A binder for this site on the LuxR family regulatory protein from Gaiella occulta faced a mixed chemical problem. The target's strands present nonpolar side chains, while charged groups and exposed loop backbone lie around them. Covering such a surface means displacing water, which is favorable over hydrocarbon but costly for any polar group left without a partner.

Target sequence: MHGDIDRLVPVIVVSGELTIAGWSVGAEELTGLPRREVEGKACWDVLRLRRADGKAICAAECAVHQRALAGTCAIESRALLRPDVAGGREVSVVTMPLDAGSSRMVAHVLIPAPAPGMDGEQAVALSPRQLEVLRHLEAGLATKEIAGELGLSPHTVRNHVQSILRALGVPTRARAINRARSLGLL

Starting minibinder, 68 residues: SKRLSMMRQYLQLFRKYRGNYDVAESIAWVFFQNYKALKSHDPEIIAAFEEMVDLAREAGIDPEELRR

Predicted starting complex, target first:
């Protein structure tokens, strides 16, 4: 049903009994905990989220989970993972009901804070030519099509794409579009 | 209805996170899983579905890929 969770974003699916029923690739990467090790375990014992003031968010009686089972989404900002999971990294948690046929589950999307060393505001500046290339990428044009539109060789367009990836600090074209949108460049 | 209220909450969440493609895509994915499971003919739920499709497309997310 929800079993093919190959998303790079950390997504956790929790049963009505507070057990982990789904654990995305992104959740494995964020926590260092493989799906096999957490599946079927109590979500509150695995995650142990805390607020910045040290107050526990995760508990065996989770109000957020119960409200989600009743159909109410929630956002918890600035939750902290336990110190032995990703160094206690700060996340925001978006909680959504997930109806799966005859049962209701709860989906949590964890949005990690920027990693240390990627501090603060990034002053990303793209040249007018880079912005032109990026807009064509967003429109779905292939390298050859972009080259034709801009009067450039395909090789030159690939070089512009690589420069855009470096400037935005991302490894792929799809992530460059996403990053640029989040930064207001598109 | 309770289901309509839920679907509208996903739309609000999508708008809040539309600047973050990966998160927005995950919200839309949850929406479409719930819509598929619901199998609703309610015109208001269908209208909410059509709104999410439009929002996803505006954000560069292919709604047909998420619905499979």
């Amino acid at each position: 049903m929800h079993g093919d969770i190959d998303r790079l974003v950390p997504v956790i699916v929790v049963s009505g009994e507070l057990t982990i029923a789904g654990w995305s690739v992104g959740a494995e990467e964020l926590t260092g905990l493989p799906r096999r090790e957490v599946e079927g375990k109590a979500c509150w014992d695995v995650l142990r989220l805390r607020r910045a003031d040290g107050k526990a968010i995760c508990a065996a009686e989770c109000a957020v989970h119960q409200r989600a089972l009743a159909g109410t989404c929630a956002i918890e900002s600035r939750a902290l993972l336990r110190p032995d999971v990703a160094g206690g990294r700060e996340v925001s948690v978006v909680t959504m009901p997930l109806d799966a046929g005859s049962s209701r589950m709860v989906a949590h999307v964890l949005i990690p804070a920027p990693a240390p060393g990627m501090d603060g505001e990034q002053a990303v500046a793209l040249s007018p030519r880079q912005l032109e290339v990026l807009r064509h990428l967003e429109a779905g044009l292939a390298t050859k099509e972009i080259a034709g539109e801009l009067g450039l060789s395909p090789h030159t367009v690939r070089n512009h794409v690589q420069s855009i990836l470096r400037a935005l600090g991302v490894p792929t074209r799809a992530r460059a579009i996403n990053r640029a949108r989040s930064l207001g460049l598109l | 209805s309770k289901r309509l209220s839920m679907m509208r909450q996903y739309l609000q969440l999508f708008r809040k996170y539309r600047g973050n493609y990966d998160v927005a895509e995950s919200i839309a994915w949850v929406f479409f899983q719930n819509y598929k499971a619901l199998k609703s003919h309610d015109p208001e739920i269908i209208a909410a579905f059509e709104e999410m499709v439009d929002l996803a497309r505006e954000a560069g997310i292919d709604p047909e890929e998420l619905r499979r």

The binder met the target mainly through its first two helices. A script chose the replacements, each made on the best design so far, here called the parent sequence. Nothing was measured: the structures were predicted, and every binding outcome was inferred from them.

## Variant 1: M6R

Binder Met6, in helix 1, rested against target Gly71 and Pro97. The predicted affinity with M6R trailed that of the parent sequence, so methionine stayed. In a shifted pose, arginine kept the Pro97 contact and formed a salt bridge with target Asp99, but also came close to target Arg104. Repulsion between the positive charges may have outweighed the new pairing.

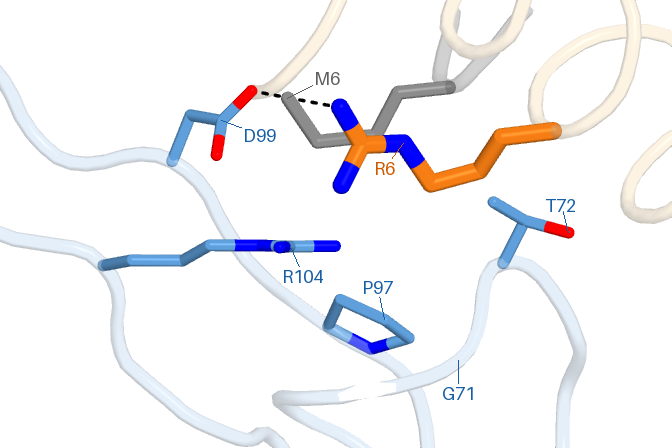
M6R, with the old side chain in gray, the new one in orange, and target residues including Pro97, Asp99 and Arg104 in blue. In every panel, a dashed line is a polar contact in that particular model; the discussion ignores those that don't recur across predictions.

## Variant 2: V30I

Binder Val30, in helix 2, touched target Met96. The V30I replacement was predicted to help binding and was carried forward. Isoleucine held on to Met96 and also reached target Ala107. Its extra carbon probably filled spare room over the nonpolar strands while preserving valine's branched shape.

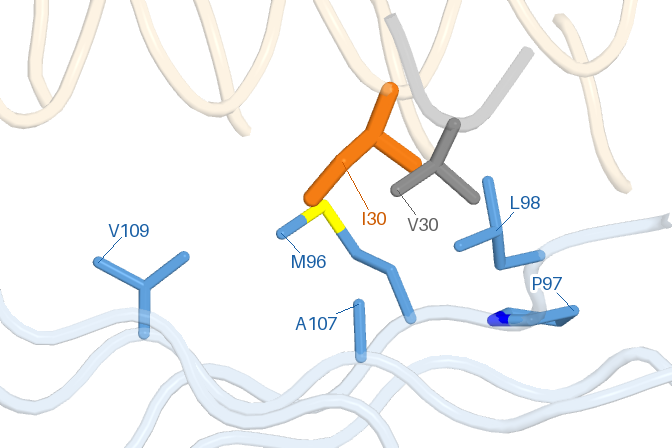
V30I beside target Met96, Leu98, Ala107 and Val109.

## Variant 3: N34V and L66W

Binder Asn34, in the loop after helix 2, hydrogen-bonded to the backbone of target Pro97 and Asp99 and leaned on Leu98. Binder Leu66, in helix 5, only grazed target Arg7. The computed consequence of N34V with L66W was greatly weakened binding, and the pair was dropped.

The pose moved, with valine still touching target Leu98 and tryptophan finding no lasting contact. Valine's side chain cannot form hydrogen bonds, which is a likely cause, although the tryptophan may have contributed.

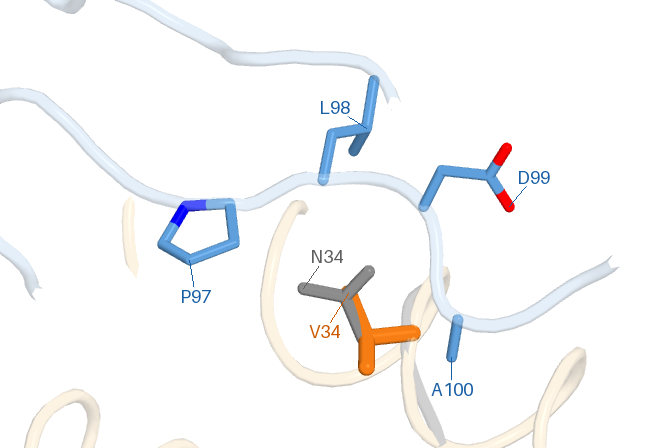
N34V near target Pro97, Leu98 and Asp99, with the old binder laid onto the new pose.

## Variant 4: I27F

Binder Ile27, in helix 2, sat against target Met96. Built from the parent sequence, the I27F variant was modelled as much the weaker binder and was discarded. The ring touched target Val94, Met96 and Val109, but the binder shifted and its Asp22 left target Val9. Despite its wider reach, phenylalanine was probably too bulky to let the helix sit as before.

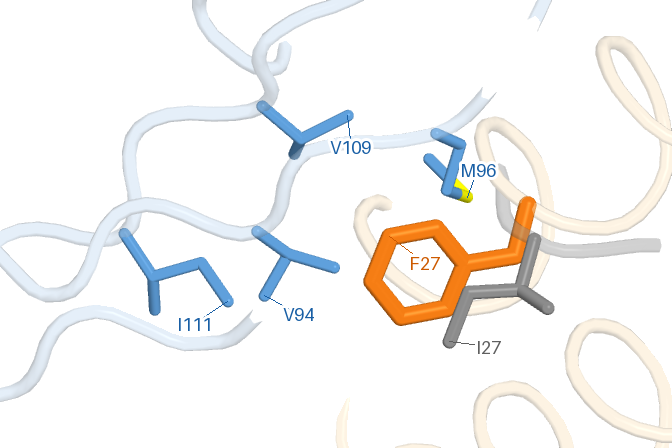
I27F among target Val94, Met96, Val109 and Ile111.

## Variant 5: L13K

Binder Leu13, in helix 1, nestled among target Cys73, Ile75, Val94 and Met96. Introducing L13K sharply decreased the predicted affinity, so leucine remained. Lysine instead touched target Ala74 and paired with Glu76, while the altered pose cost binder Gln9 its hydrogen bonds to the target backbone. A salt bridge apparently could not make up for leaving the nonpolar patch.

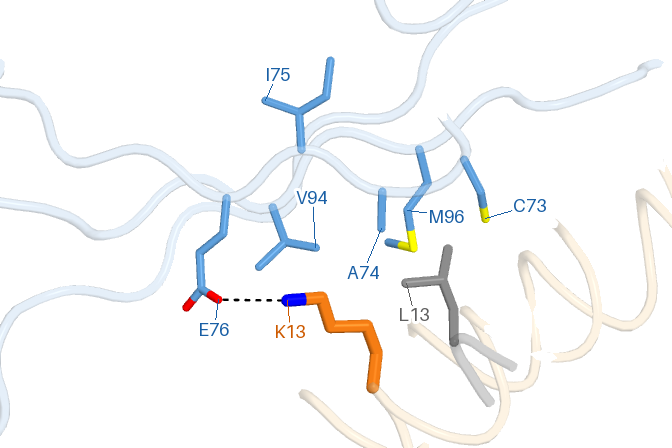
L13K with target Ala74, Glu76, Val94 and Met96.

## Variant 6: F49L

Binder Phe49, in helix 4, had no persistent contact with the target. The affinity computed for F49L exceeded that of the parent sequence, and the replacement was kept. Leucine made no persistent contact either, so the contacts do not explain the gain. An effect on the binder's own packing is one possibility.

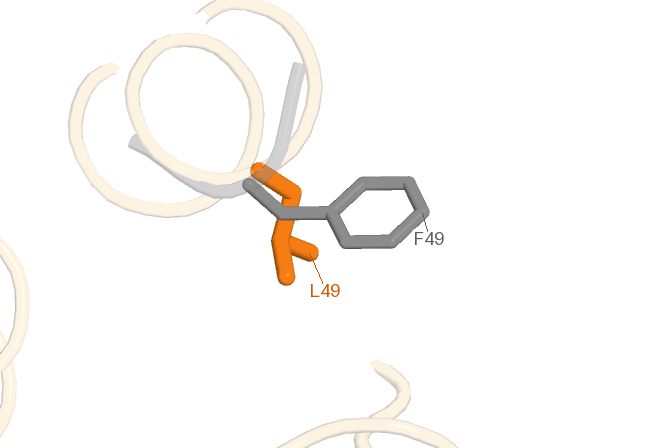
F49L, with no target residue close enough to be drawn.

## Variant 7: Y10F and Y35R

Binder Tyr10, in helix 1, lay against target Cys73, Met96 and Pro97 and hydrogen-bonded to the Pro97 backbone. Binder Tyr35, in helix 3, had no regular partner on the target. Together, Y10F and Y35R helped predicted binding, and both entered the parent sequence.

Phenylalanine gave up the hydrogen bond and packed against target Ala74, Met96 and Pro97. Binder Arg35 hydrogen-bonded to target Asp99 backbone to backbone, an interaction that does not itself require arginine. A wholly nonpolar ring may suit this patch, or the start of helix 3 may have settled better, but neither replacement could be credited alone.

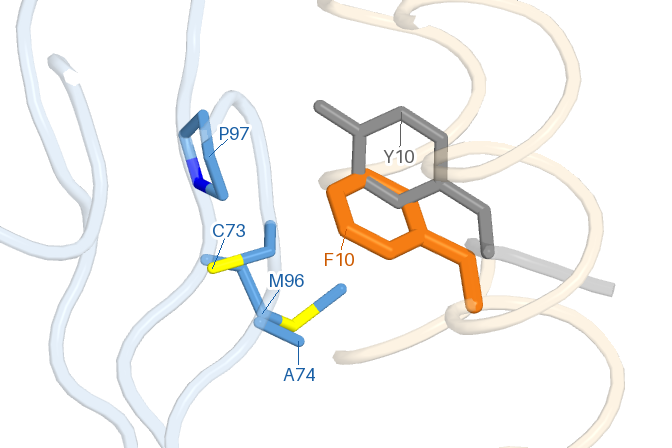
Y10F beside target Cys73, Ala74, Met96 and Pro97.

## Variant 8: Q9V

In the new parent sequence, Gln9 of helix 1 touched target Cys73 and hydrogen-bonded to the backbone of Ala74. The predicted consequence of Q9V was much weaker binding, and glutamine was retained. Valine kept the Cys73 contact without the hydrogen bond, and distant contacts with target Ser163 and Arg166 disappeared. The amide probably helped fasten helix 1 to the target loop, and valine is also less suited to helices.

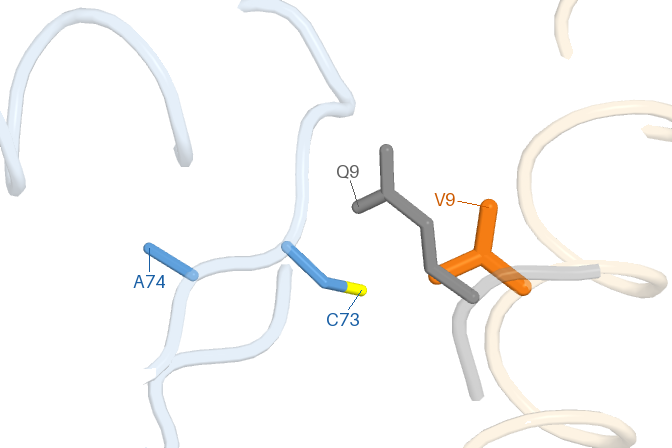
Q9V next to target Cys73 and Ala74.

## Variant 9: L13P

Binder Leu13 now lay against target Glu76, Val94 and Met96. The L13P variant was predicted to be a far weaker binder than its parent sequence and was set aside. No reliable bound arrangement emerged. Proline lacks the backbone NH that a helix needs, so it may have distorted helix 1 as well as removing leucine's packing.

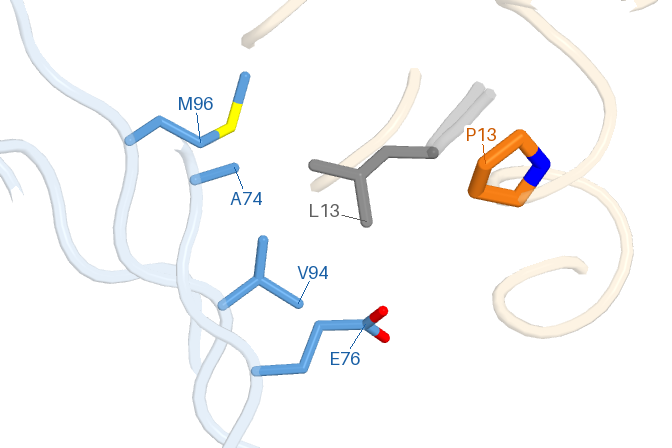
L13P laid onto the earlier design's pose, near target Ala74, Glu76, Val94 and Met96.

## Variant 10: I27Y

Binder Ile27 still rested on target Met96. Introducing I27Y greatly decreased the computed affinity, leaving the parent sequence in place. The variant could not be positioned with confidence, so its contacts were uncertain. As with phenylalanine, an aromatic ring was plausibly too large here, and tyrosine adds a hydroxyl that is costly to bury.

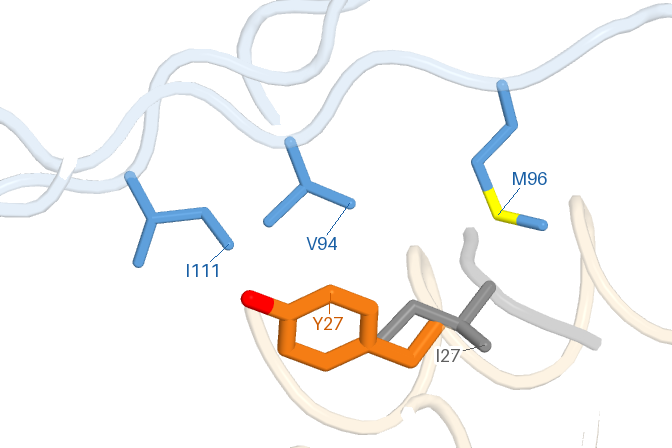
I27Y with target Val94, Met96 and Ile111.

## Variant 11: L13A and E25L

Binder Leu13 contacted target Glu76, Val94 and Met96, while binder Glu25, in helix 2, only brushed target Arg7. The modelled affinity with L13A and E25L fell short of the parent sequence's, and neither was kept. In a shifted pose, alanine scarcely reached Val94, and the new leucine remained at the fringe of Arg7. Lost nonpolar packing at position 13 seems the likelier cause, though the replacements were not tested separately.

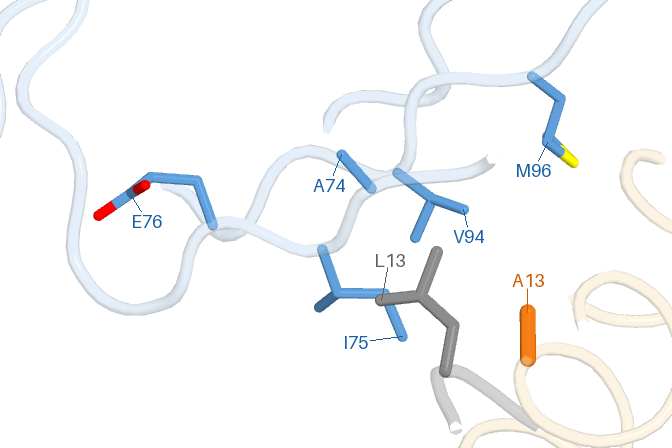
L13A near target Ile75, Glu76, Val94 and Met96.

## Variant 12: I27E and R35K

Binder Ile27 touched target Met96, and binder Arg35 shared a backbone hydrogen bond with target Asp99. Combining I27E with R35K was predicted to hurt binding badly, and the variant was dropped. It gave no trustworthy pose. Placing a carboxylate against methionine looks more disruptive than exchanging one positive side chain for another, but that is an inference from chemistry.

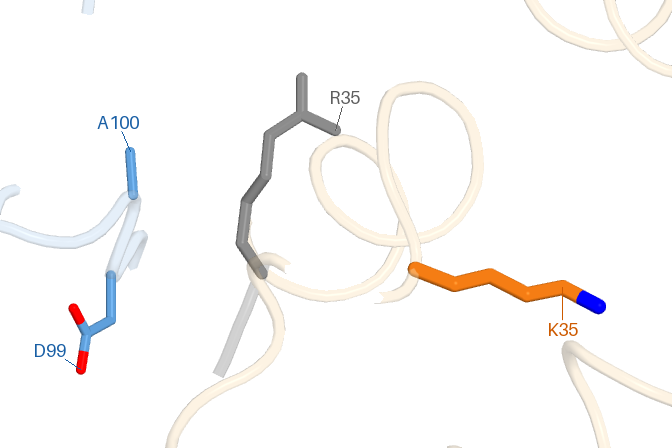
R35K laid onto the earlier design's pose, beside target Asp99 and Ala100.

## Variant 13: L13E

L13E replaced the binder leucine lying against target Glu76, Val94 and Met96. The result was greatly weakened binding in the prediction, so the parent sequence stood. The binder's placement was too uncertain to read contacts from. Glutamate would probably be poorly solvated on the nonpolar patch and could also be repelled by Glu76.

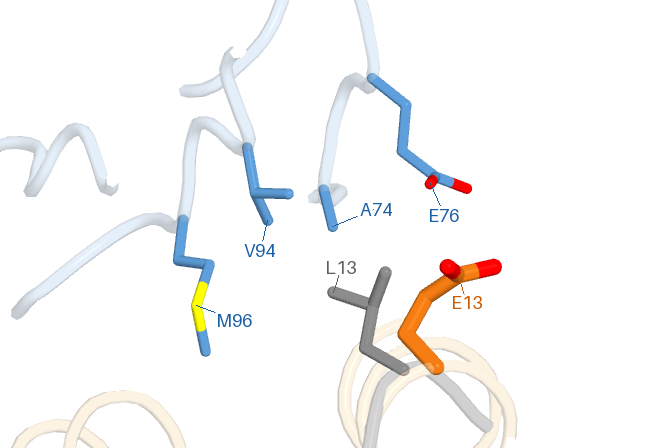
L13E laid onto the earlier design's pose, with target Ala74, Glu76, Val94 and Met96.

## Variant 14: W29E and R35Q

Binder Trp29, in helix 2, covered target Met1, Ile5 and Arg7, while binder Arg35 made its backbone bond to target Asp99. The variant carrying W29E and R35Q was predicted to bind about as well as the parent sequence, which was retained.

Glutamate formed a salt bridge with Arg7, and glutamine had no stable target contact. The pose shifted, bringing binder Val23 onto target Val109 and taking binder Ile30 off target Ala107. Gains and losses may have roughly cancelled.

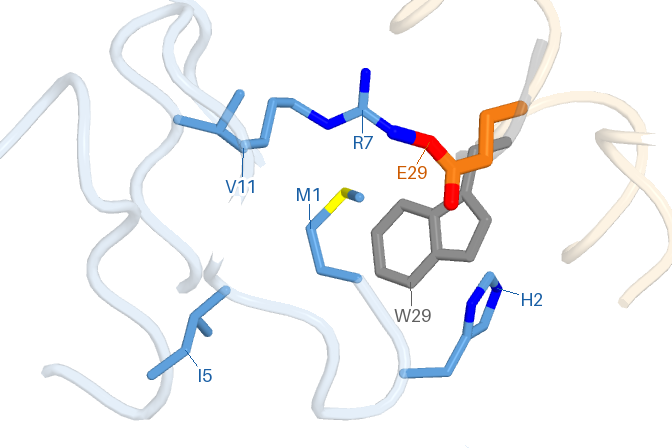
W29E near target Met1, Ile5 and Arg7.

## Variant 15: F10Y and Q33E

Binder Phe10 lay on target Ala74, Met96 and Pro97, and binder Gln33, in helix 2, touched target Met1 and Leu98. Introducing F10Y and Q33E decreased the predicted affinity, and neither was adopted.

Tyrosine regained its hydrogen bond to the target Pro97 backbone, while binder Asn34 lost its own. Binder Glu33 and Asn34 both lacked the former contact with target Leu98. Loosening around Asn34 could explain the result, and either replacement might have caused it.

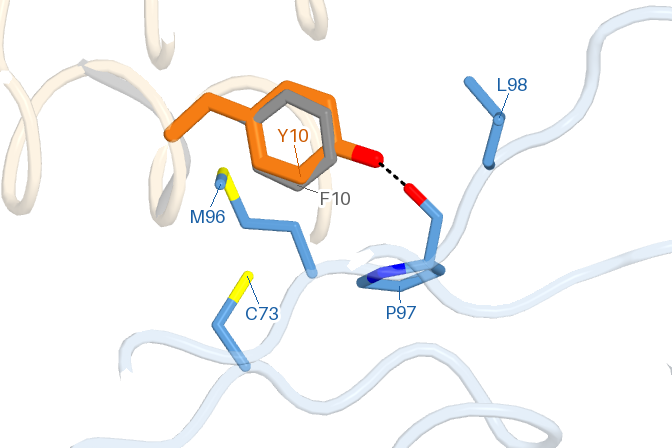
F10Y near target Cys73, Met96, Pro97 and Leu98, with the old binder laid onto the new pose.

## What the predictions favor

The best design was variant 7, which carried V30I, F49L, Y10F and Y35R. It was predicted to bind far better than the starting design, with a confidently modelled interface.

Final sequence: SKRLSMMRQFLQLFRKYRGNYDVAESIAWIFFQNRKALKSHDPEIIAALEEMVDLAREAGIDPEELRR

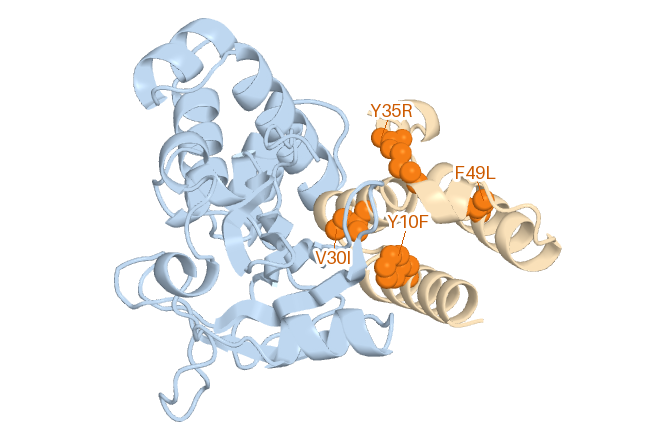
The whole final complex, with the target in pale blue, the binder in pale orange, and side chains that differ from the start as orange spheres.

The predictions favor a closely fitted nonpolar cluster around target Met96, supplied by binder Phe10, Leu13, Ile27 and Ile30. Leucine was preferred at 13 over charged residues, proline and probably alanine. Isoleucine was preferred over aromatic rings at 27 and over valine at 30. Support for phenylalanine at 10 came only from paired replacements.

Around that cluster, they favor amide side chains at binder positions 9 and 34 that can hydrogen-bond to the target's loop backbone. Positions 29 and 35 appeared more tolerant, and leucine was favored at 49, away from the interface. The things to avoid are charge in the nonpolar center, extra bulk at 27, a positive side chain near target Arg104, and nonpolar replacements for the amides that hold the loops.